The starting design is an antibody Fv that sits against a mostly helical face of its target, a SiaC family regulatory phosphoprotein domain-containing protein from Bacteroidota. All structures here are computed, and every verdict on binding comes from assessing those models, not from measurement.

Target: MKSYSVNGTLVSPAVDFNIETRVLEISGYSRPENVRDFYFPLIQWLDDLNVFLVNNRSLNVSIEPFTFKFKFIYFNSSSAKFIYDIIIMLNNFQKDGFPMKIYWYYDADDDELREAGEELSDMANVPFFYVESKRE

Starting design: VH: EVQLVQSGAEVKKPGSSVKVSCKASGGIFVLLILSWVRQAPGQGLEWMGGISLLLDSTNYAQKFQGRVTITADESTSTAYMELSSLRSEDTAVYYCARLRKKRNNIEILSWGQGTLVTVSS VL: NFMLTQPHSVSESPGKTVTISCTRSSGSIESNDVYWYQQRPGSAPTTVIYRNDKRASGVPDRFSGSIDSSSNSASLTISGLKTEDEADYYCQSTDSSSESLVFGGGTKLTVL

A model of the two together, with the target as the first chain:
């Protein structure tokens, strides 16, 4: 199982899914021209990770938690649908016995981004840790 | 802050249909749960139904099942409520409302300004 | 399916206290949170109490909400009544089985 990374652009997020550190991160702007082509590889990678963890459960690799960090600056409605699907998949990791901590980052001045996180968390019934960040 | 702006007043004949629009601004439209509440003159509030685009679902109050259709258009950030087979008792102010659904509870977070629909011959 | 019953009207003098009841017909009032809305004539409703007893932003602390399990009811209490409190008040809860909103019939508050 290999780590997965994608460089960010002006319209698509940076992705850094690191197996060794167990930190999975998506950041930046999400308004890709083809939202499905951007997100399907991420969803497939997460599915492959779940299959990998299930198949290696008997080897009892450490049950250290994975951390998933949502560090968006902005995302559009079509991205939100895929973001919701990712959240549901992360909850399924917990249901399968693989601890997953979900962090939602927002700028202190961005009430809309904070509210978007709360709506996604409430609709999915999945708790987030909220992290107020300062812009660099 | 999500703001809801509704279409203007309408006068309809019995047996016809009405379609009221609700344009949302602020927030991310697909994440909004939008619903409709009506109020006949001098009467109380009555929930009609709602839509969640994220969950791809609609929910209608039993009283209106079969007569009400709620839709939404992401490209214009607008929800619609269509009520068919209008009767004089459908004369009311129709409110668009944004909901928050959390566990076993539904909260109304904001209201549109209301649209008066008058059904008369 | 349940109903929420409110008195049709209440009236009281400025400076006094009123309590508006909201009685649930079946199932426990504790099963679902109760919300309270104020509606002035010609205007859309606005939230005054959410999640049983919490004041919405900008609502004076003379507004309070409570739950009474023994009478299976919620109450909105307004102390130190002012003429601007004259409005219609609605309670609302959730029917979990149908995922629908249930409103009380509304109470007209007159401040004389």
């Amino acid at each position: 199982m290999k780590s997965y990374s994608v460089n960010g652009t002006l319209v698509s997020p940076a992705v850094d899914f690191n197996i060794e550190t167990r930190v999975l991160e998506i950041s930046g702007y999400s308004r890709p021209e083809n939202v499905r082509d951007f997100y399907f590889p991420l969803i497939q990678w997460l599915d492959d990770l779940n299959v990998f963890l299930v198949n290696n459960r008997s080897l009892n690799v450490s049950i250290e938690p994975f951390t998933f960090k949502f560090k968006f600056i902005y995302f559009n409605s079509s991205s939100a649908k895929f973001i919701y699907d990712i959240i549901i998949m992360l909850n399924n990791f917990q249901k399968d016995g693989f601890p997953m901590k979900i962090y939602w980052y927002y700028d202190a001045d961005d009430d809309e981004l904070r509210e978007a996180g709360e709506e996604l968390s409430d609709m999915a019934n999945v708790p987030f840790f909220y992290v107020e960040s300062k812009r660099e | 802050e999500v703001q809801l702006v509704q279409s203007g007043a309408e006068v309809k004949k019995p047996g016809s249909s009405v379609k009221v629009s609700c344009k949302a601004s602020g927030g991310i439209f697909v994440l909004l749960i939008l619903s409709w509440v009506r109020q006949a003159p001098g009467q109380g509030l009555e929930w009609m139904g709602g839509i969640s685009l994220l969950l791809d679902s609609t929910n209608y109050a039993q009283k209106f099942q079969g007569r009400v259709t709620i839709t939404a258009d992401e490209s214009t950030s607008t929800a619609y409520m269509e009520l068919s087979s209008l009767r004089s008792e459908d004369t009311a102010v129709y409110y668009c409302a944004r909901l928050r659904k959390k566990r076993n509870n539904i909260e109304i977070l904001s209201w549109g300004q209301g649209t008066l629909v008058t059904v008369s011959s | 399916n349940f109903m929420l019953t409110q008195p049709h009207s209440v009236s009281e003098s400025p400076g006094k206290t009123v309590t508006i009841s909201c009685t649930r017909s079946s199932g426990s009032i504790e099963s679902n949170d109760v919300y309270w809305y104020q509606q002035r004539p010609g205007s859309a409703p606005t939230t005054v109490i959410y999640r049983n007893d919490k004041r919405a932003s900008g609502v004076p602390d003379r507004f309070s909400g409570s739950i009474d399990s023994s009478s299976n009811s919620a109450s909105l209490t307004i102390s130190g009544l002012k003429t601007e409190d004259e409005a219609d008040y609605y309670c609302q809860s959730t029917d979990s089985s149908s995922e629908s909103l249930v409103f009380g019939g509304g109470t007209k508050l007159t401040v004389l």

Numbering runs sequentially along each chain. In CDR-H1, VH I28 rests on target F75 and S77, VH V30 on S77 and K81, and VH L31 on A116 and L120, with VH I33 against M123. In CDR-H2, VH L54 meets target K81, Y84 and M123, and VH L55 also lies on Y84. In CDR-H3, VH R98 and R100 form salt bridges with target E119, as VH K102 does with D122. Framework VH E74 pairs with target K81.

## VH position 102

What does VH K102P do in CDR-H3?

It is predicted to strengthen binding and becomes the running best. The lysine lay against target D122 and paired with its charge, whereas proline only grazes it. Elsewhere, VH R100 gains a salt bridge to target E118, and the VH G27 backbone gains a hydrogen bond to target E112. Proline restricts the backbone, so it may hold the loop in a shape that suits its neighbours.

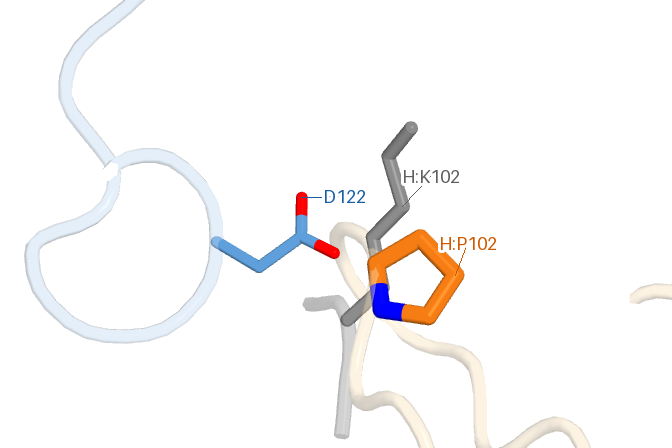
VH K102P beside target D122, with the old side chain gray, the new one orange and the target blue. These views use one predicted model apiece and draw its polar contacts as dashes; the description keeps to bonds found in a majority of the models.

## VH position 100

How does the design fare with VH R100F?

This step brings a large predicted loss. Arginine lies along target E118 and E119 and forms salt bridges with E118 and D122. Phenylalanine still touches these residues but has no charge, which suggests that covering this acidic patch is not enough.

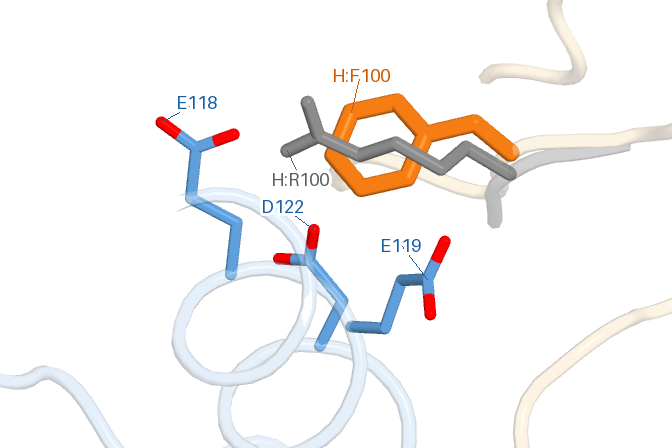
VH R100F with target E118, E119 and D122.

## VH positions 27, 28 and 98

What happens when VH G27L, I28P and R98S come together?

The variant is predicted to bind far worse. VH L27 meets target E115 and A116 in place of glycine's hydrogen bond to E112. VH P28 leaves target F75, and VH S98 lacks arginine's salt bridges to target E115 and E119. A new hydrogen bond from the VH E1 backbone to target E115 does not compensate, and the blame cannot be assigned to one mutation.

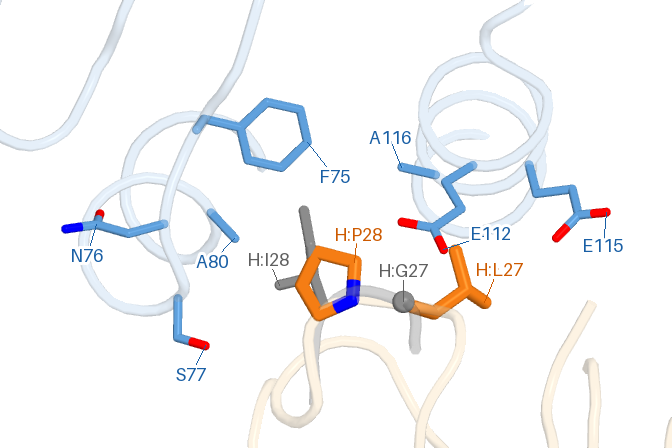
VH G27L and I28P among target residues including F75, E112, E115 and A116.

## VH position 104

Does VH N104G make a difference?

Predicted binding is about the same, so the running best keeps its asparagine. Neither residue holds a lasting contact with the target, which probably explains the indifference.

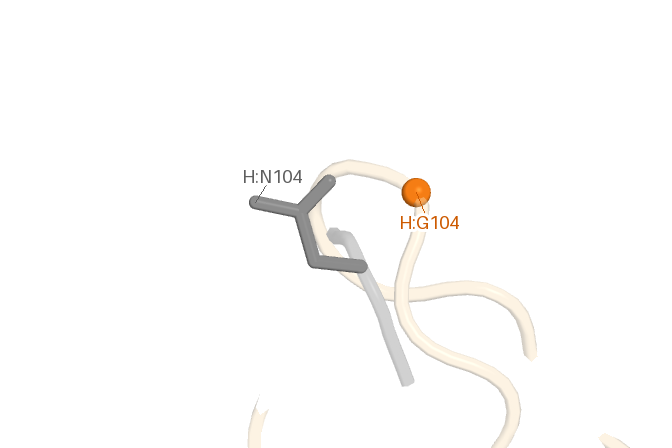
VH N104G, with no target residue near enough to draw.

## VH positions 29, 31 and 98

What follows from VH F29M, L31F and R98K?

Together they are predicted to weaken binding greatly. VH M29 loses a faint touch on target S77. VH F31 keeps leucine's contacts with target F75, A80, A116 and L120 and adds E119. VH K98, though still positive, fails to hold the salt bridges to target E115 and E119. Lysine's shorter reach may matter, but this step does not isolate it.

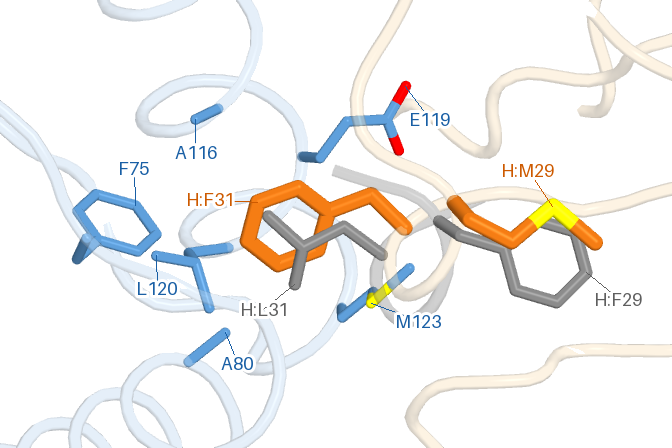
VH L31F and F29M with target F75, A80, A116, E119, L120 and M123.

## Tyrosine at VH 100

How does VH R100Y compare with the running best?

It is predicted to bind far worse. The variant cannot be placed reliably on the target, so its contacts are unknown. Tyrosine can donate a hydrogen bond, but that is probably a poor substitute for arginine's charge beside target E118 and D122.

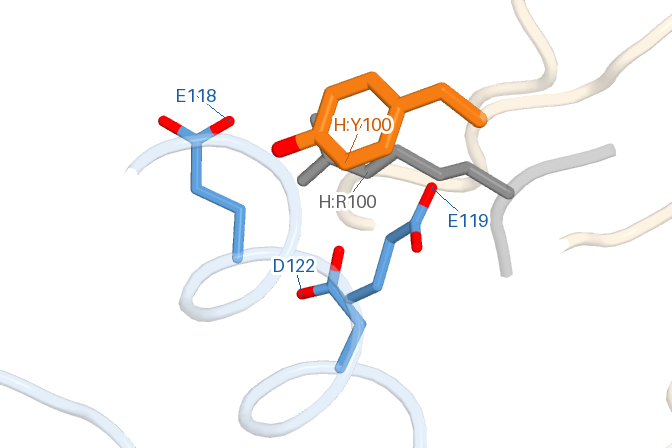
VH R100Y near target E118, E119 and D122.

## VH position 29

What is the effect of VH F29R?

The result is a predicted loss. Old and new side chains alike only brush target S77, and VH L31 gains contact with target E119. These contacts do not explain the outcome; phenylalanine may help support the shape of CDR-H1.

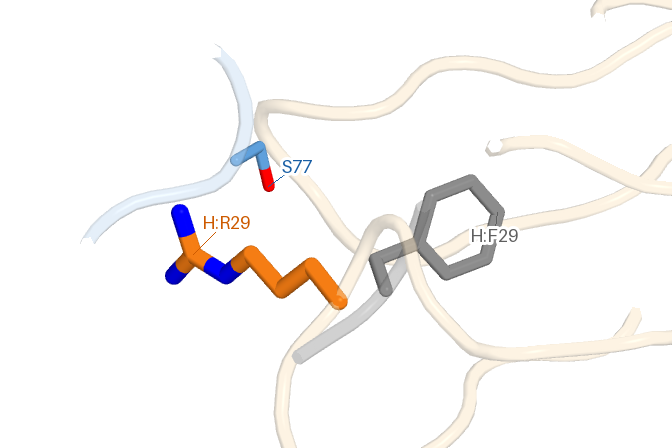
VH F29R beside target S77.

## VH positions 29, 100 and 103

Where do VH F29Y, R100L and R103Q take the design?

Predicted binding falls sharply. VH positions 29 and 103 keep their marginal contacts with target S77 and N125, respectively, and VH L31 picks up target E119. VH L100 rests on target E119 and D122 but cannot form arginine's salt bridges. That missing charge is a plausible cause, although the other mutations may contribute.

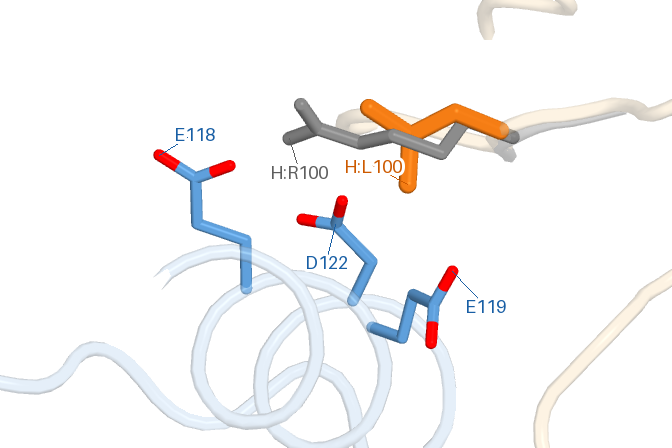
VH R100L against target E118, E119 and D122.

## VH position 98

What does VH R98N do on its own?

It is predicted to weaken binding. Arginine pairs with target E115 and E119, while the short, neutral asparagine finds no stable partner. With no other mutation involved, this points to the value of a long, positive side chain here.

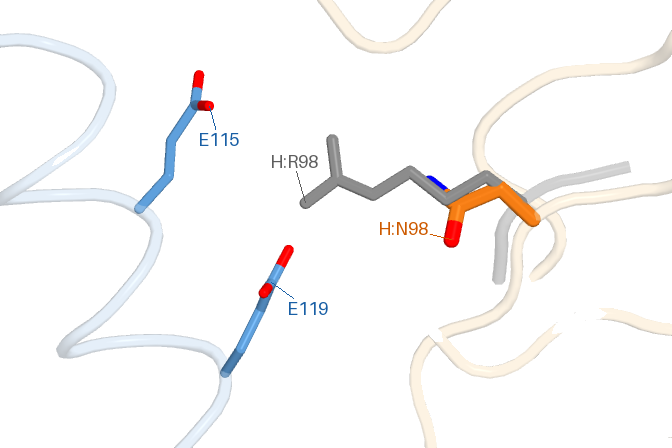
VH R98N with target E115 and E119.

## VH position 30

How does the interface respond to VH V30N?

A large predicted loss follows. Valine sits against target S77 and K81; asparagine touches and hydrogen bonds to S77 but leaves K81. Target S77 also gains a hydrogen bond from the VH F29 backbone and contact with VH E74. The new bonds may not repay the cost of taking a polar group out of water and giving up nonpolar packing.

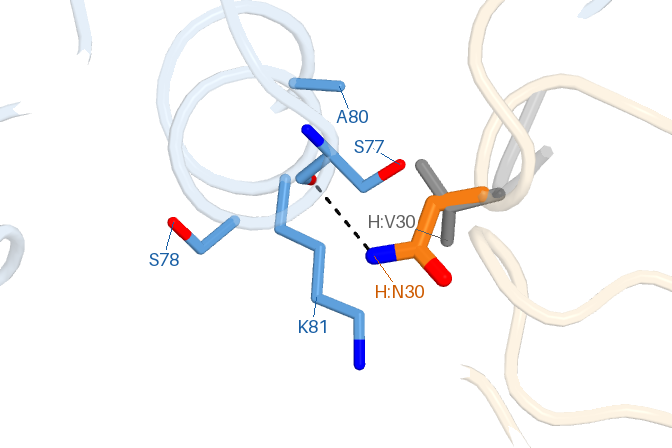
VH V30N near target S77, S78, A80 and K81.

## VH positions 30, 31 and 54

What comes of combining VH V30D, L31Y and L54W?

This variant is predicted to bind much worse, and its position on the target is uncertain. The original aliphatic side chains cover a surface that includes target F75, K81, Y84, L120 and M123. Adding a charge and bulky rings could disrupt that fit, but their effects cannot be separated.

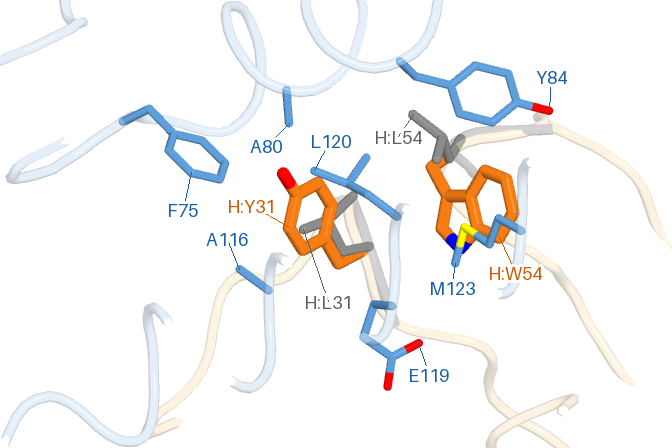
VH L54W and L31Y, laid onto the earlier design's pose, with target residues including F75, Y84, L120 and M123.

## VH position 54

And what about VH L54K?

The mutation is predicted to weaken binding severely, leaving no dependable model of the complex. Leucine nestles among target K81, Y84 and M123. Lysine would bring a charge into that largely nonpolar setting, next to another lysine, which likely disfavors it.

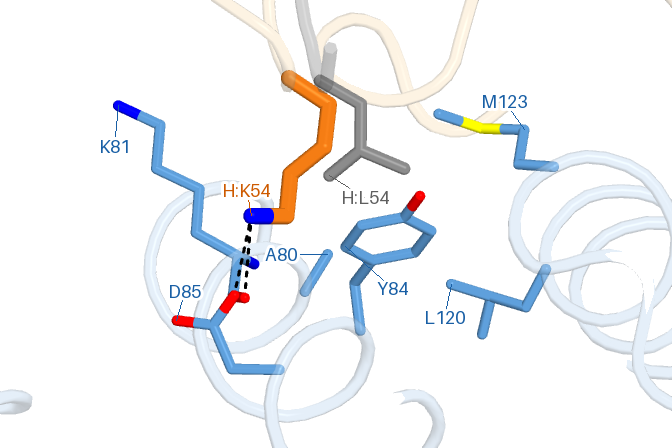
VH L54K among target A80, K81, Y84, D85, L120 and M123.

## Glycine at VH 100

What happens when VH R100G removes the side chain?

The design is predicted to bind worse. Glycine retains neither the packing against target E118 and E119 nor the salt bridges to E118 and D122. The loss is smaller than with phenylalanine or tyrosine, perhaps because a gap leaves the acids open to water while a ring shields them.

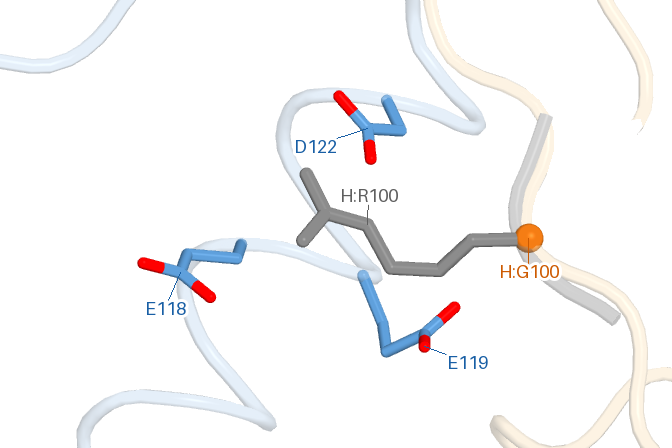
VH R100G beside target E118, E119 and D122.

## VH positions 28, 31 and 100

How do VH I28V, L31F and R100H fare as a set?

They produce a large predicted loss, with no trustworthy placement from which to read contacts. Valine shortens the side chain that met target F75, phenylalanine enlarges the one by target A116 and L120, and mostly neutral histidine replaces the partner of target E118 and D122. Any of these could contribute.

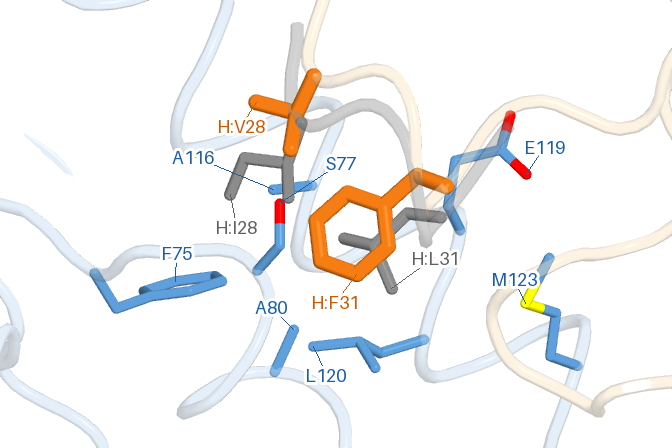
VH L31F and I28V with target residues including F75, A80, A116 and L120.

## VH position 28

What does VH I28M change?

It gives a predicted gain and joins K102P in the running best. Isoleucine touched target F75; the longer, flexible methionine reaches N76 as well. VH L31 adds contact with target E119, VH L54 with A80 and VH L55 with M123. This broader packing seems to outweigh losing the VH G27 hydrogen bond to target E112 and the VH R98 salt bridge to target E115.

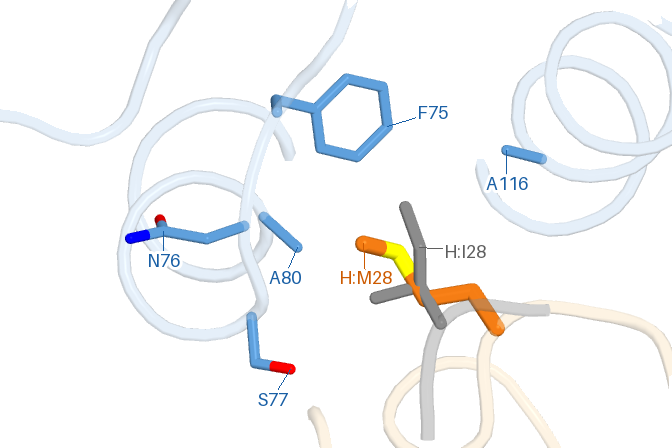
VH I28M near target F75, N76, S77, A80 and A116.

## VH position 53

Does VH L53P shift the balance?

Predicted binding is essentially unchanged, and the mutation is not kept. Leucine only skims target K81, and proline makes no persistent contact. VH L55 loses target M123 and VH E74 loses a hydrogen bond to target S77, apparently at little cost.

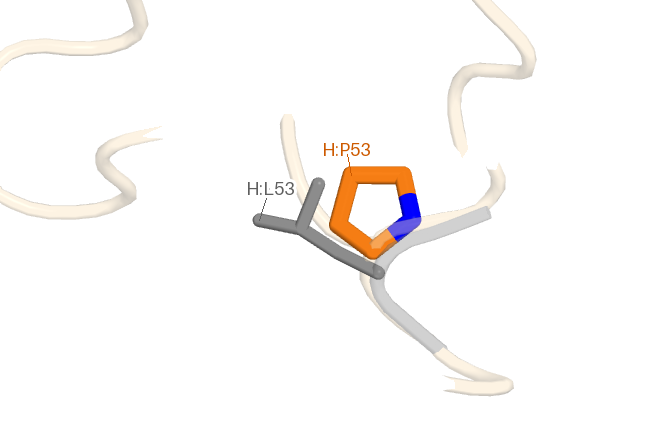
VH L53P, with no target residue close enough to show.

## VH positions 30, 101 and 109

What results from VH V30I, K101T and L109Q?

The variant is predicted to bind better and becomes the running best. VH V30 was by now touching only target S77, while isoleucine also reaches K81. VH T101 hydrogen bonds to the backbone of target D122, which lysine hardly touched, and VH Q109 gives up a slight contact with target E119. VH R100 loses a salt bridge to target E119 and its packing against D122. The fuller nonpolar fit and the new hydrogen bond are plausible reasons for the gain, but neither is tested alone.

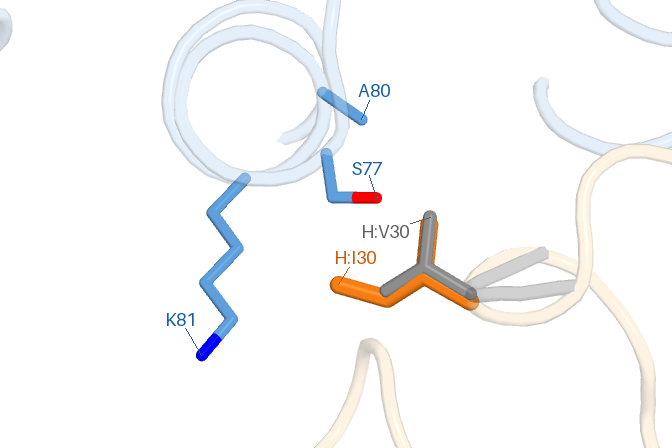
VH V30I with target S77, A80 and K81.

## The resulting design

Which design is best overall?

It carries VH I28M, V30I, K101T, K102P and L109Q, with VL unchanged. It is predicted to bind far better than the starting design, and its interface is modelled with confidence.

Final design: VH: EVQLVQSGAEVKKPGSSVKVSCKASGGMFILLILSWVRQAPGQGLEWMGGISLLLDSTNYAQKFQGRVTITADESTSTAYMELSSLRSEDTAVYYCARLRTPRNNIEIQSWGQGTLVTVSS VL: NFMLTQPHSVSESPGKTVTISCTRSSGSIESNDVYWYQQRPGSAPTTVIYRNDKRASGVPDRFSGSIDSSSNSASLTISGLKTEDEADYYCQSTDSSSESLVFGGGTKLTVL

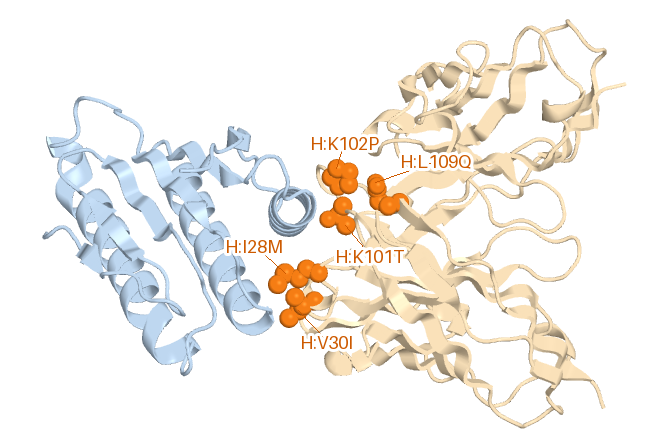
The whole final complex, with the target pale blue, the binder pale orange and side chains that differ from the start as orange spheres.

What does this target want from a binder?

The predictions favor nonpolar, nonaromatic side chains at the contact positions of CDR-H1 and CDR-H2. Methionine at VH 28 spans target F75 and N76, isoleucine at VH 30 meets S77 and K81, and leucine at VH 31 covers A116, E119 and L120. VH I33, L54 and L55 complete the packing around target Y84 and M123.

Along the acidic helix, they favor arginine at VH 98 for target E119 and at VH 100 for target E118 and D122. Proline suits VH 102, and threonine at VH 101 offers a hydrogen bond to the target backbone, though its separate worth is unknown.

They argue against uncharged replacements for those arginines, especially aromatic rings at VH 100, and against asparagine at VH 30, lysine at VH 54 or arginine at VH 29. Aromatics at VH 31 appear only in combinations predicted to bind worse, so they remain suspect rather than ruled out. Extra contacts alone are no guarantee: the models prefer positive charge facing the target's acids and well-fitted nonpolar groups on the surface beside them.